The target was a carboxypeptidase-like regulatory domain-containing protein from Flavobacterium sp.

Target sequence: MRNFIFSFLALILIPAYMSGQDIKGKVSDKNGVGIPGAIISAAASRTSTDADFDGNFTIKAKAGETLKITMVGFDALSTKATAGVMSIKLQESKDSELKEVTVIGYGTRKKIDNT

Starting binder sequence: SDPEERAERFVKERIKKIRALVASGKKKNRERAREQAEHLISFFRREGGPAARELVRELEEVLREIDQ

Folding the sequences together gives this model.
Amino acid sequence: MRNFIFSFLALILIPAYMSGQDIKGKVSDKNGVGIPGAIISAAASRTSTDADFDGNFTIKAKAGETLKITMVGFDALSTKATAGVMSIKLQESKDSELKEVTVIGYGTRKKIDNT
Amino acid sequence: SDPEERAERFVKERIKKIRALVASGKKKNRERAREQAEHLISFFRREGGPAARELVRELEEVLREIDQ
Repeated sequence: MRNFIFSFLALILIPAYMSGQDIKGKVSDKNGVGIPGAIISAAASRTSTDADFDGNFTIKAKAGETLKITMVGFDALSTKATAGVMSIKLQESKDSELKEVTVIGYGTRKKIDNT
Repeated sequence: SDPEERAERFVKERIKKIRALVASGKKKNRERAREQAEHLISFFRREGGPAARELVRELEEVLREIDQ
């Protein structure tokens, strides 16, 4: 009778490791070129990593949680982690306009009121 | 050219974006530029190729410019 209770134990190795598995993927630009050093963050799991020289990453996160992917010059992307190899594409930001707009649009044209 | 060499050229374009953030003169952009540069330095030191050392030196120069 007492030994029947112990047979239940082996089935509850509910692995805390299921909550922190390796999520793998590649971060690329619109041309499919890997983005080295792209930052991948999993806020719910409180983990972060970066993509390697080919744009590949591995992060400890749960499938279904939100990953945030960032890189300077690209728009931040949020997507859900999947257990397979993810393919993530970032879009380039339009921040380069700062220089051209400033060159034409500025002008201290206040030469009228020379006192 | 091989994937590593292409990736290094790509990151050099990112360094230009970091420098543009610094050049904008906005405090928030300088803070973002510092974070990005420090992140990329840490990244390249772990990845450890000879060409990565050149990129680290460029990023360290950016950090010095931010601190000046």

All structures and outcomes described here were predicted by computation, and none was measured.

The first round made the replacement F10L in the binder's first helix, where the phenylalanine lay against the target's I35, P36 and F74. The variant was predicted to bind worse than the starting design, which remained the parent, the design on which the next round was built. The variant could not be placed reliably on the target. Leucine is also hydrophobic, but it probably could not cover this nonpolar patch as the broad, flat ring had.

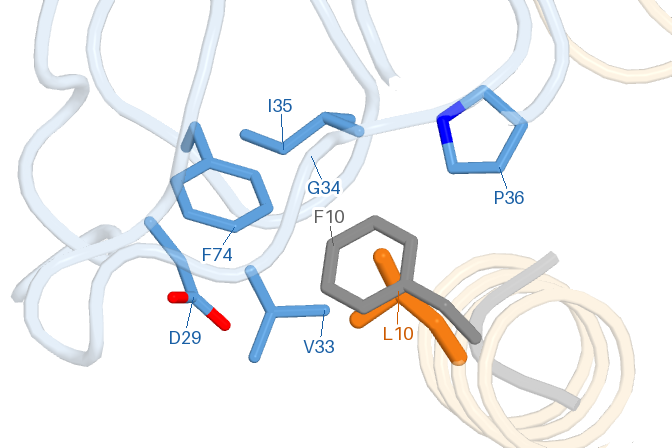
F10L beside target residues I35, P36 and F74, with the old side chain in gray, the new one in orange and the target's residues in blue. In every panel, a dashed line is a polar contact in that particular model; the text follows the consensus of the predictions, so the two can differ.

Round two tried F43V in the second helix, where the ring rested on the target's P36, G37, D50, D52 and F53. The variant scored below the parent and was dropped. Its position on the target was uncertain, and a short, branched valine plausibly failed to match the surface that phenylalanine had fitted.

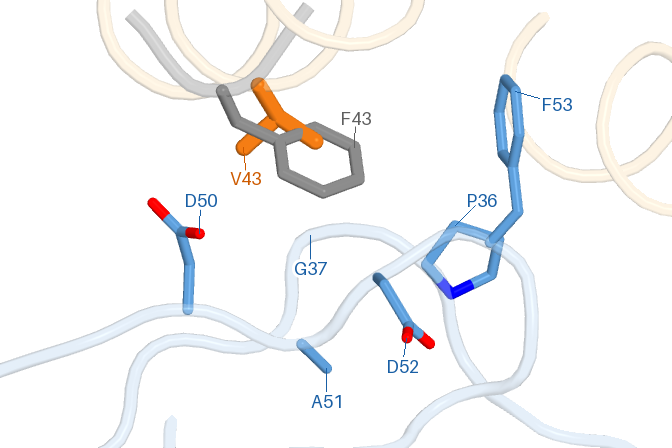
F43V among target residues P36, G37, D50, D52 and F53.

Round three made E47K, one turn farther along the second helix, where the glutamate touched the target's F53. The predicted effect was strongly positive, and this variant became the parent. The lysine still touched F53, but the binder shifted. Its P3 now met the target's D54, its R14 formed a salt bridge with the target's E92, and its K17 also reached E92. In exchange, binder A7 left target P36, and R14 lost both its contact with target M71 and its hydrogen bond to the backbone of target V72. The charge reversal likely relieved repulsion from the target's nearby D50 and D52, letting the binder settle differently.

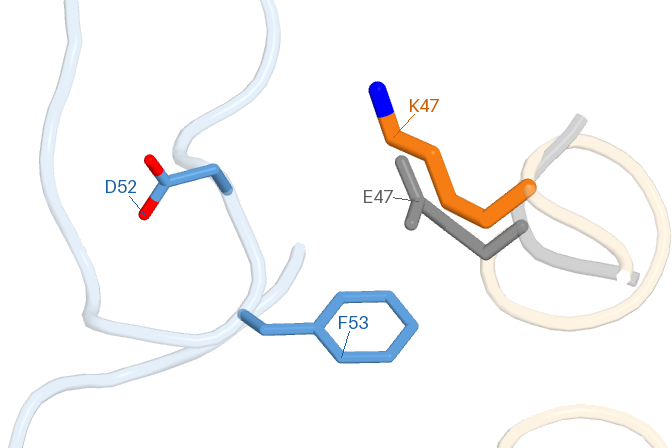
E47K next to the target's D52 and F53.

Round four introduced K27I in the second helix, at a lysine with no lasting contact with the target. The replacement was predicted to destabilize the complex greatly and was not kept. Isoleucine made no lasting contact either, so the contacts did not explain the result.

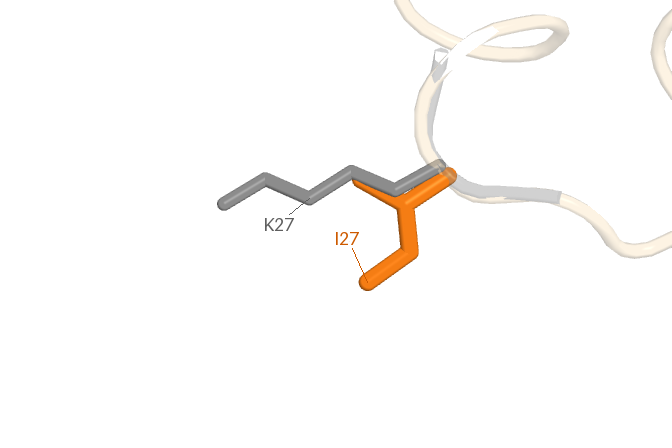
K27I, with the parent superimposed on the new pose and no target residue near enough to draw.

Round five combined F43E and F44G in the second helix. F43 covered the target's P36, G37, D50, D52 and F53, while F44 shared P36 and F53. The pair was computed to be highly unfavorable, and the parent stood. No dependable binding arrangement emerged. Glutamate would bring negative charge toward the target's aspartates, while glycine removes the side chain and tends to weaken helices, so either could have been responsible.

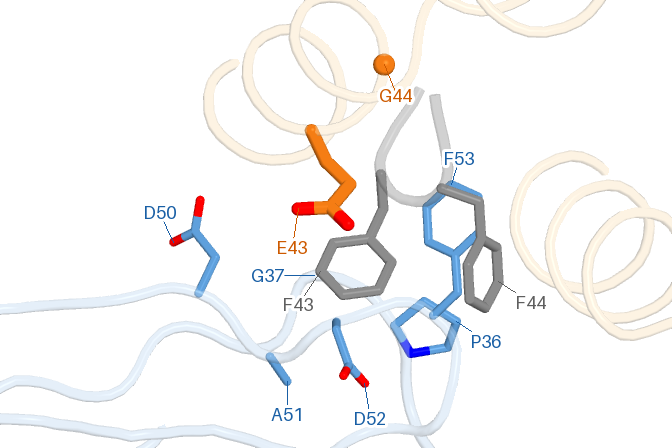
F43E and F44G facing target residues P36, G37, D50, D52 and F53.

Round six paired E31A with L40Q, both in the second helix. E31 had no regular partner on the target, whereas L40 touched the target's M71. The variant scored far below the parent and was discarded. Its placement was unresolved. A polar amide may have suited the methionine less well than leucine did, although the effect of E31A could not be separated out.

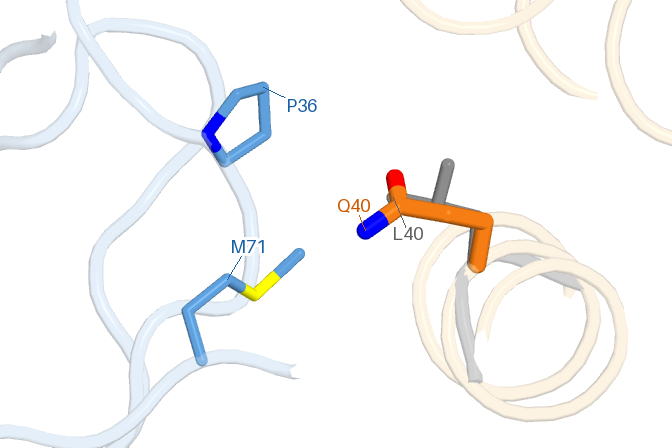
L40Q near the target's P36 and M71, with the variant superimposed on the parent's pose.

Round seven made R6H in the first helix, where the arginine formed a salt bridge with the target's D54. The variant was predicted to bind much worse, so R6 stayed. Histidine instead touched the target's V33 and hydrogen-bonded to the backbone of its G34, while the binder moved and its F44 lost contact with target P36. The new contacts may have come at the price of a poorer fit elsewhere, a reason to inspect the whole interface after any replacement.

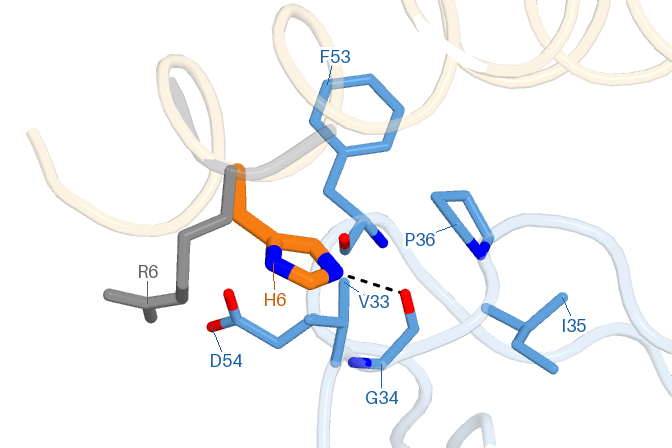
R6H near target residues V33, G34, P36 and D54, with the parent overlaid on the new pose.

Round eight tested R14Q in the first helix. The arginine lay against the target's F74 and formed a salt bridge with its E92. The predicted effect was strongly negative, and the parent was retained. Glutamine only grazed the target's V72 and F74, the binder shifted, and binder K17 also lost touch with E92. Arginine's length and charge probably both helped hold this part of the helix in place, and the shorter, neutral glutamine could not substitute.

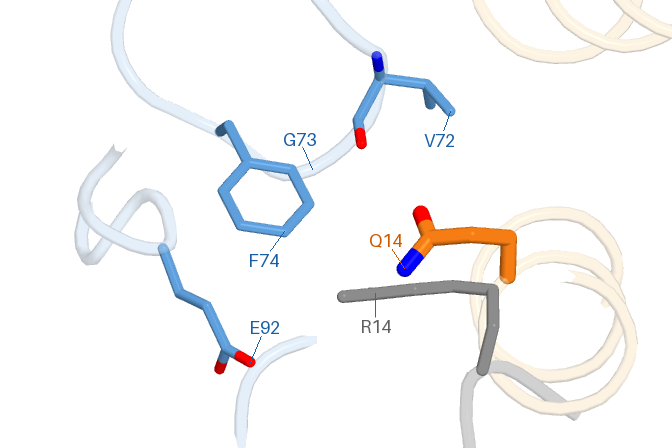
R14Q beside the target's V72, G73, F74 and E92.

Round nine made Q36T in the second helix, where the glutamine rested against the target's V72 and G73. The replacement was computed to be very unfavorable and was set aside. Threonine kept V72 but not G73, and as the binder shifted, its K17 came away from target E92 and its H39 from target V72. Glutamine's longer reach may have supported the seating on which those other contacts depended.

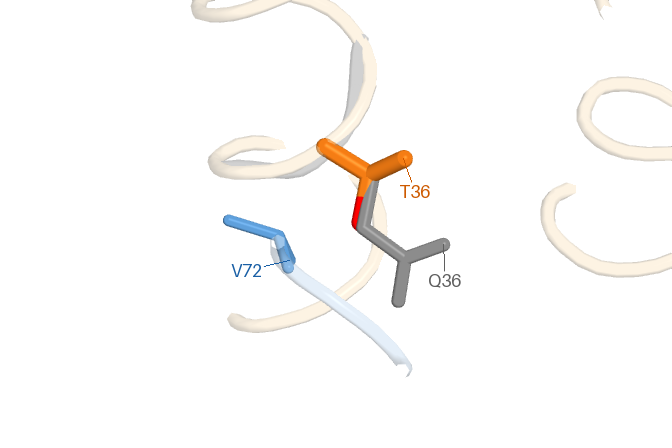
Q36T next to the target's V72, with the parent overlaid on the new pose.

Round ten joined P3D in the first helix with N29D in the second. P3 touched the target's D54, and N29 had no persistent contact. Together they were predicted to destabilize the complex severely, and neither was carried forward. No trustworthy pose was found. An aspartate at position 3 might have been repelled by D54, though both replacements added negative charge and neither was tested alone.

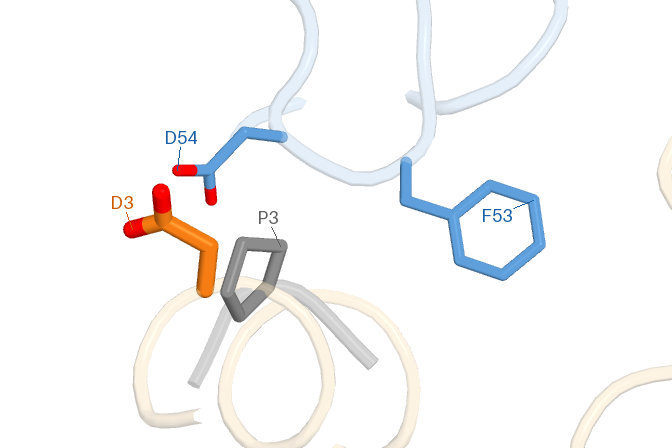
P3D near the target's F53 and D54, with the variant placed on the parent's pose.

Round eleven combined E4M and N29M. In the first helix, E4 leaned on the target's F53, while N29 again had no stable partner. The variant scored below the parent and was dropped. M4 kept the contact with F53, M29 brushed the target's S96, and binder A7 regained target P36. These added contacts offered no clear reason for the decline.

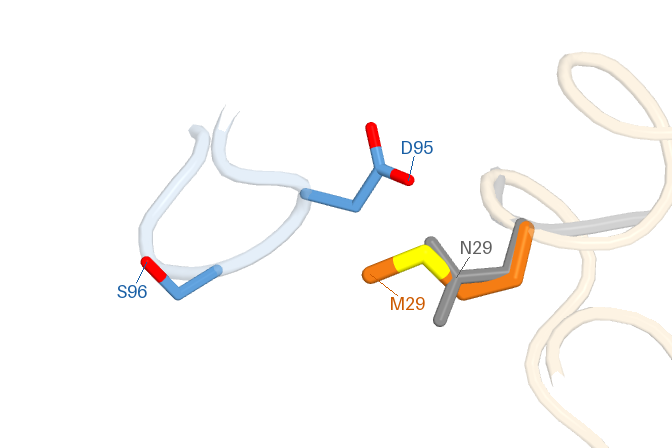
N29M near the target's D95 and S96, with the parent superimposed on the new pose.

Round twelve tried F43W, at the ring that sat on the target's P36, G37, D50, D52 and F53. The variant was predicted to bind much worse, leaving the parent unchanged. Tryptophan kept all those contacts and added a hydrogen bond to D50, but the binder's neighboring H39 lost the target's I39. The larger ring perhaps disturbed the surrounding fit by more than a hydrogen bond could repay.

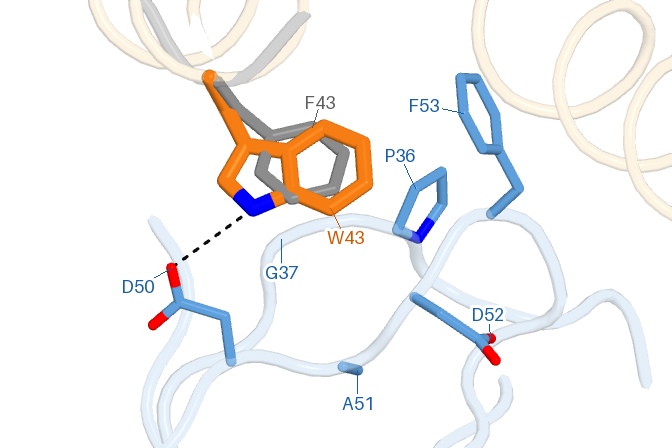
F43W among target residues P36, G37, D50, D52 and F53, with the parent overlaid on the new pose.

Round thirteen made F43S, replacing the same phenylalanine over the same target patch. The predicted effect was again strongly negative, and F43 was kept. The variant had no well-defined position on the target, and a small, polar serine presumably left the patch uncovered. Taken with valine and tryptophan, this suggested a site matched to phenylalanine's particular size and shape.

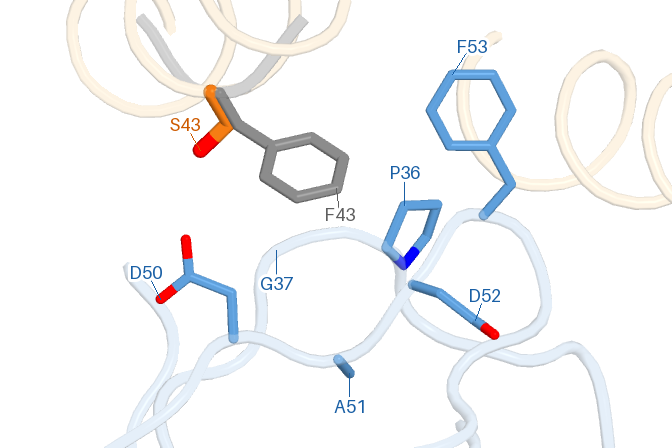
F43S facing the target's P36, G37, D50, D52 and F53, with the variant placed on the parent's pose.

Round fourteen paired E31M with F44Q in the second helix. E31 made no consistent contact, while F44 lay on the target's P36 and F53. The combination was computed to be highly unfavorable and was discarded. The complex could not be modelled with confidence. Losing an aromatic ring against proline and phenylalanine was a likely cause, in keeping with round five, but F44 had been changed alongside another residue both times.

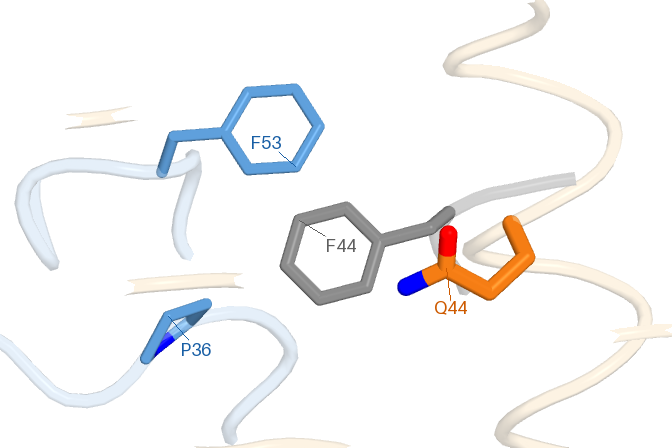
F44Q beside the target's P36 and F53.

Round fifteen made E4D and F10I in the first helix. E4 touched the target's F53, and F10 its I35, P36 and F74. The variant scored far below the parent, which stayed in place. No reliable pose was obtained. Like leucine earlier, isoleucine may have been a poor stand-in for the flat ring, although the shorter acid at position 4 could also have contributed.

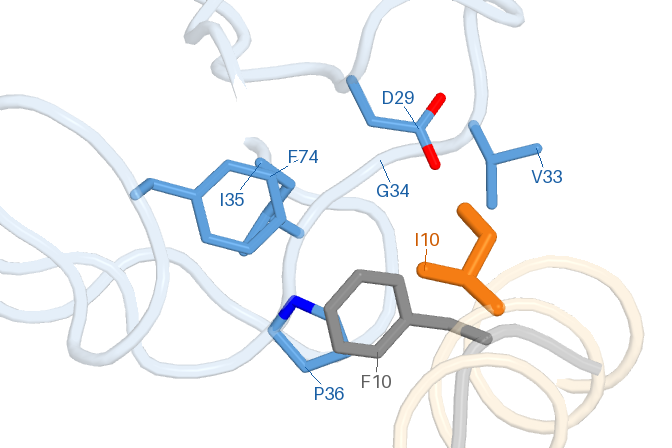
F10I near target residues I35, P36 and F74, with the variant superimposed on the parent's pose.

Round sixteen introduced E13R in the first helix, at a glutamate with no lasting target contact. The replacement was predicted to stabilize the complex, and the variant, now carrying E47K and E13R, became the parent. The arginine formed a salt bridge with the target's D29, and the binder's position shifted. A long, positive side chain could apparently make use of an acid that glutamate would have repelled.

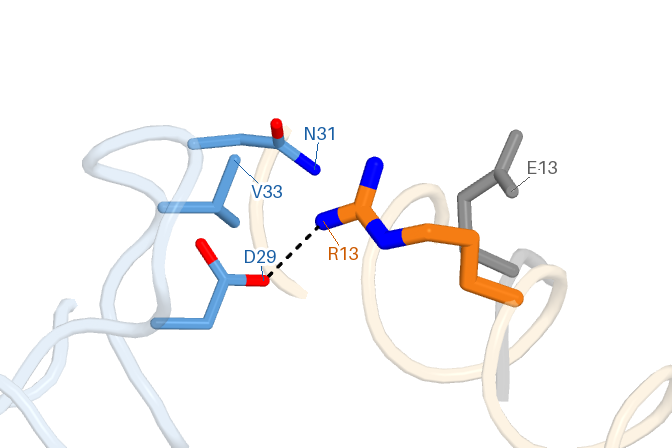
E13R alongside the target's D29, N31 and V33.

Round seventeen combined R6E and F43L. In the new parent, R6 formed a salt bridge with the target's D54, and F43 contacted its P36, G37, D50, A51, D52 and F53. The pair was predicted to destabilize the complex greatly and was not kept. The binding arrangement was uncertain. Glutamate probably turned attraction to D54 into repulsion, and leucine lacked the ring's shape, but their separate effects were unknown.

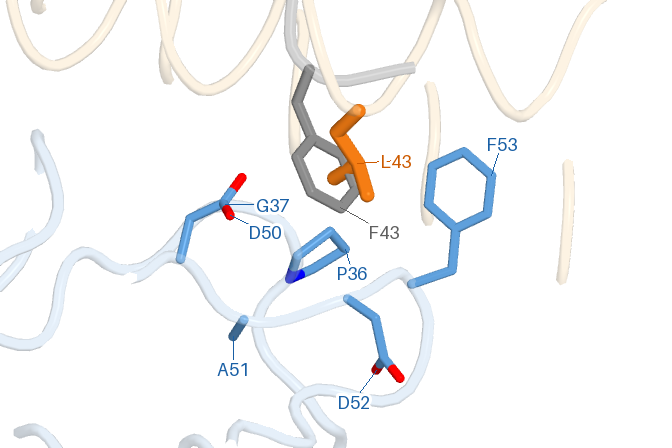
F43L among target residues P36, G37, D50, A51, D52 and F53.

Round eighteen made R6N in the first helix and A52S in the third. R6 was paired with the target's D54, and binder A52 touched the target's F53. The variant was predicted to bind much better and became the parent. Asparagine gave up the salt bridge but hydrogen-bonded to the backbone of the target's G34 and F53, while resting against G34 and D54. S52 only skimmed F53. The compact amide may have tied these target loops to the binder in a way histidine, with its hydrogen bond to G34 alone, had not. Because the replacements came together, neither could be given sole credit.

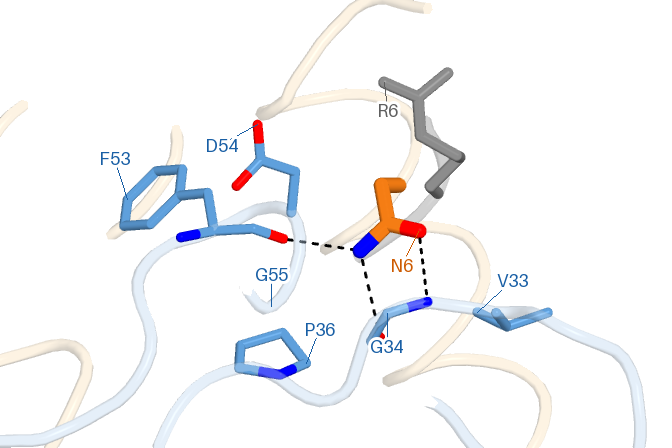
R6N beside target residues G34, F53 and D54.

That variant was the best design overall. It carried R6N, E13R, E47K and A52S, scored far above the starting design, and had a confidently predicted interface.

Final binder sequence: SDPEENAERFVKRRIKKIRALVASGKKKNRERAREQAEHLISFFRRKGGPASRELVRELEEVLREIDQ

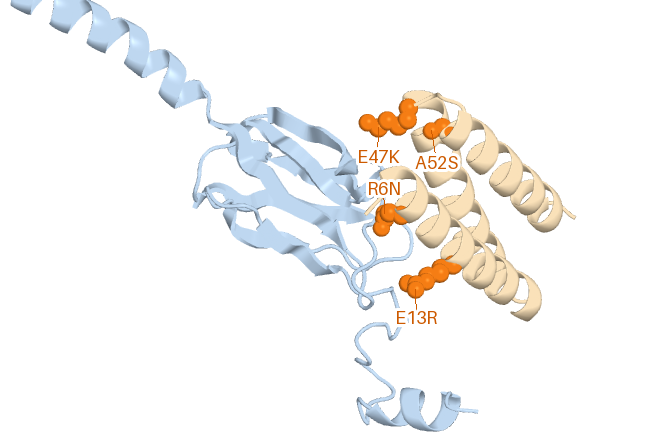
The whole final complex, with the target in pale blue, the binder in pale orange and the side chains that differ from the start as orange spheres.

Against this target, the predictions favored an aromatic center spread across the binder's first two helices. Binder F10 covered the target's V33, I35, P36, M71 and F74 in the final model, while binder F43 and F44 met the target's P36 and F53. The case for phenylalanine was strongest at position 43, where both smaller and larger residues fared worse. Support for F44, and for a nonpolar L40 against target M71, came only from paired replacements.

Around that center, the predictions favored long, positive side chains near the target's acids: binder R14 and K17 ended in salt bridges with target E92, and binder R46 and K47 with target D50, although K17 and R46 were never varied. Arginine was also preferred to glutamate at position 13, though its bridge to target D29 was not among the final contacts. Neutral polar residues suited other binder sites, with glutamine at position 36 reaching the target's V72 and G73, and asparagine at position 6, introduced together with S52, bonding to the target's backbone.

The predictions argued against resizing the central rings, shortening the binder's R14 or Q36, and placing acids opposite the target's aspartates. They also disfavored histidine at position 6 and, for no reason visible at the interface, isoleucine at position 27. An added hydrogen bond or nonpolar contact was not enough by itself to improve predicted binding, which seemed to depend on keeping the surrounding fit as well.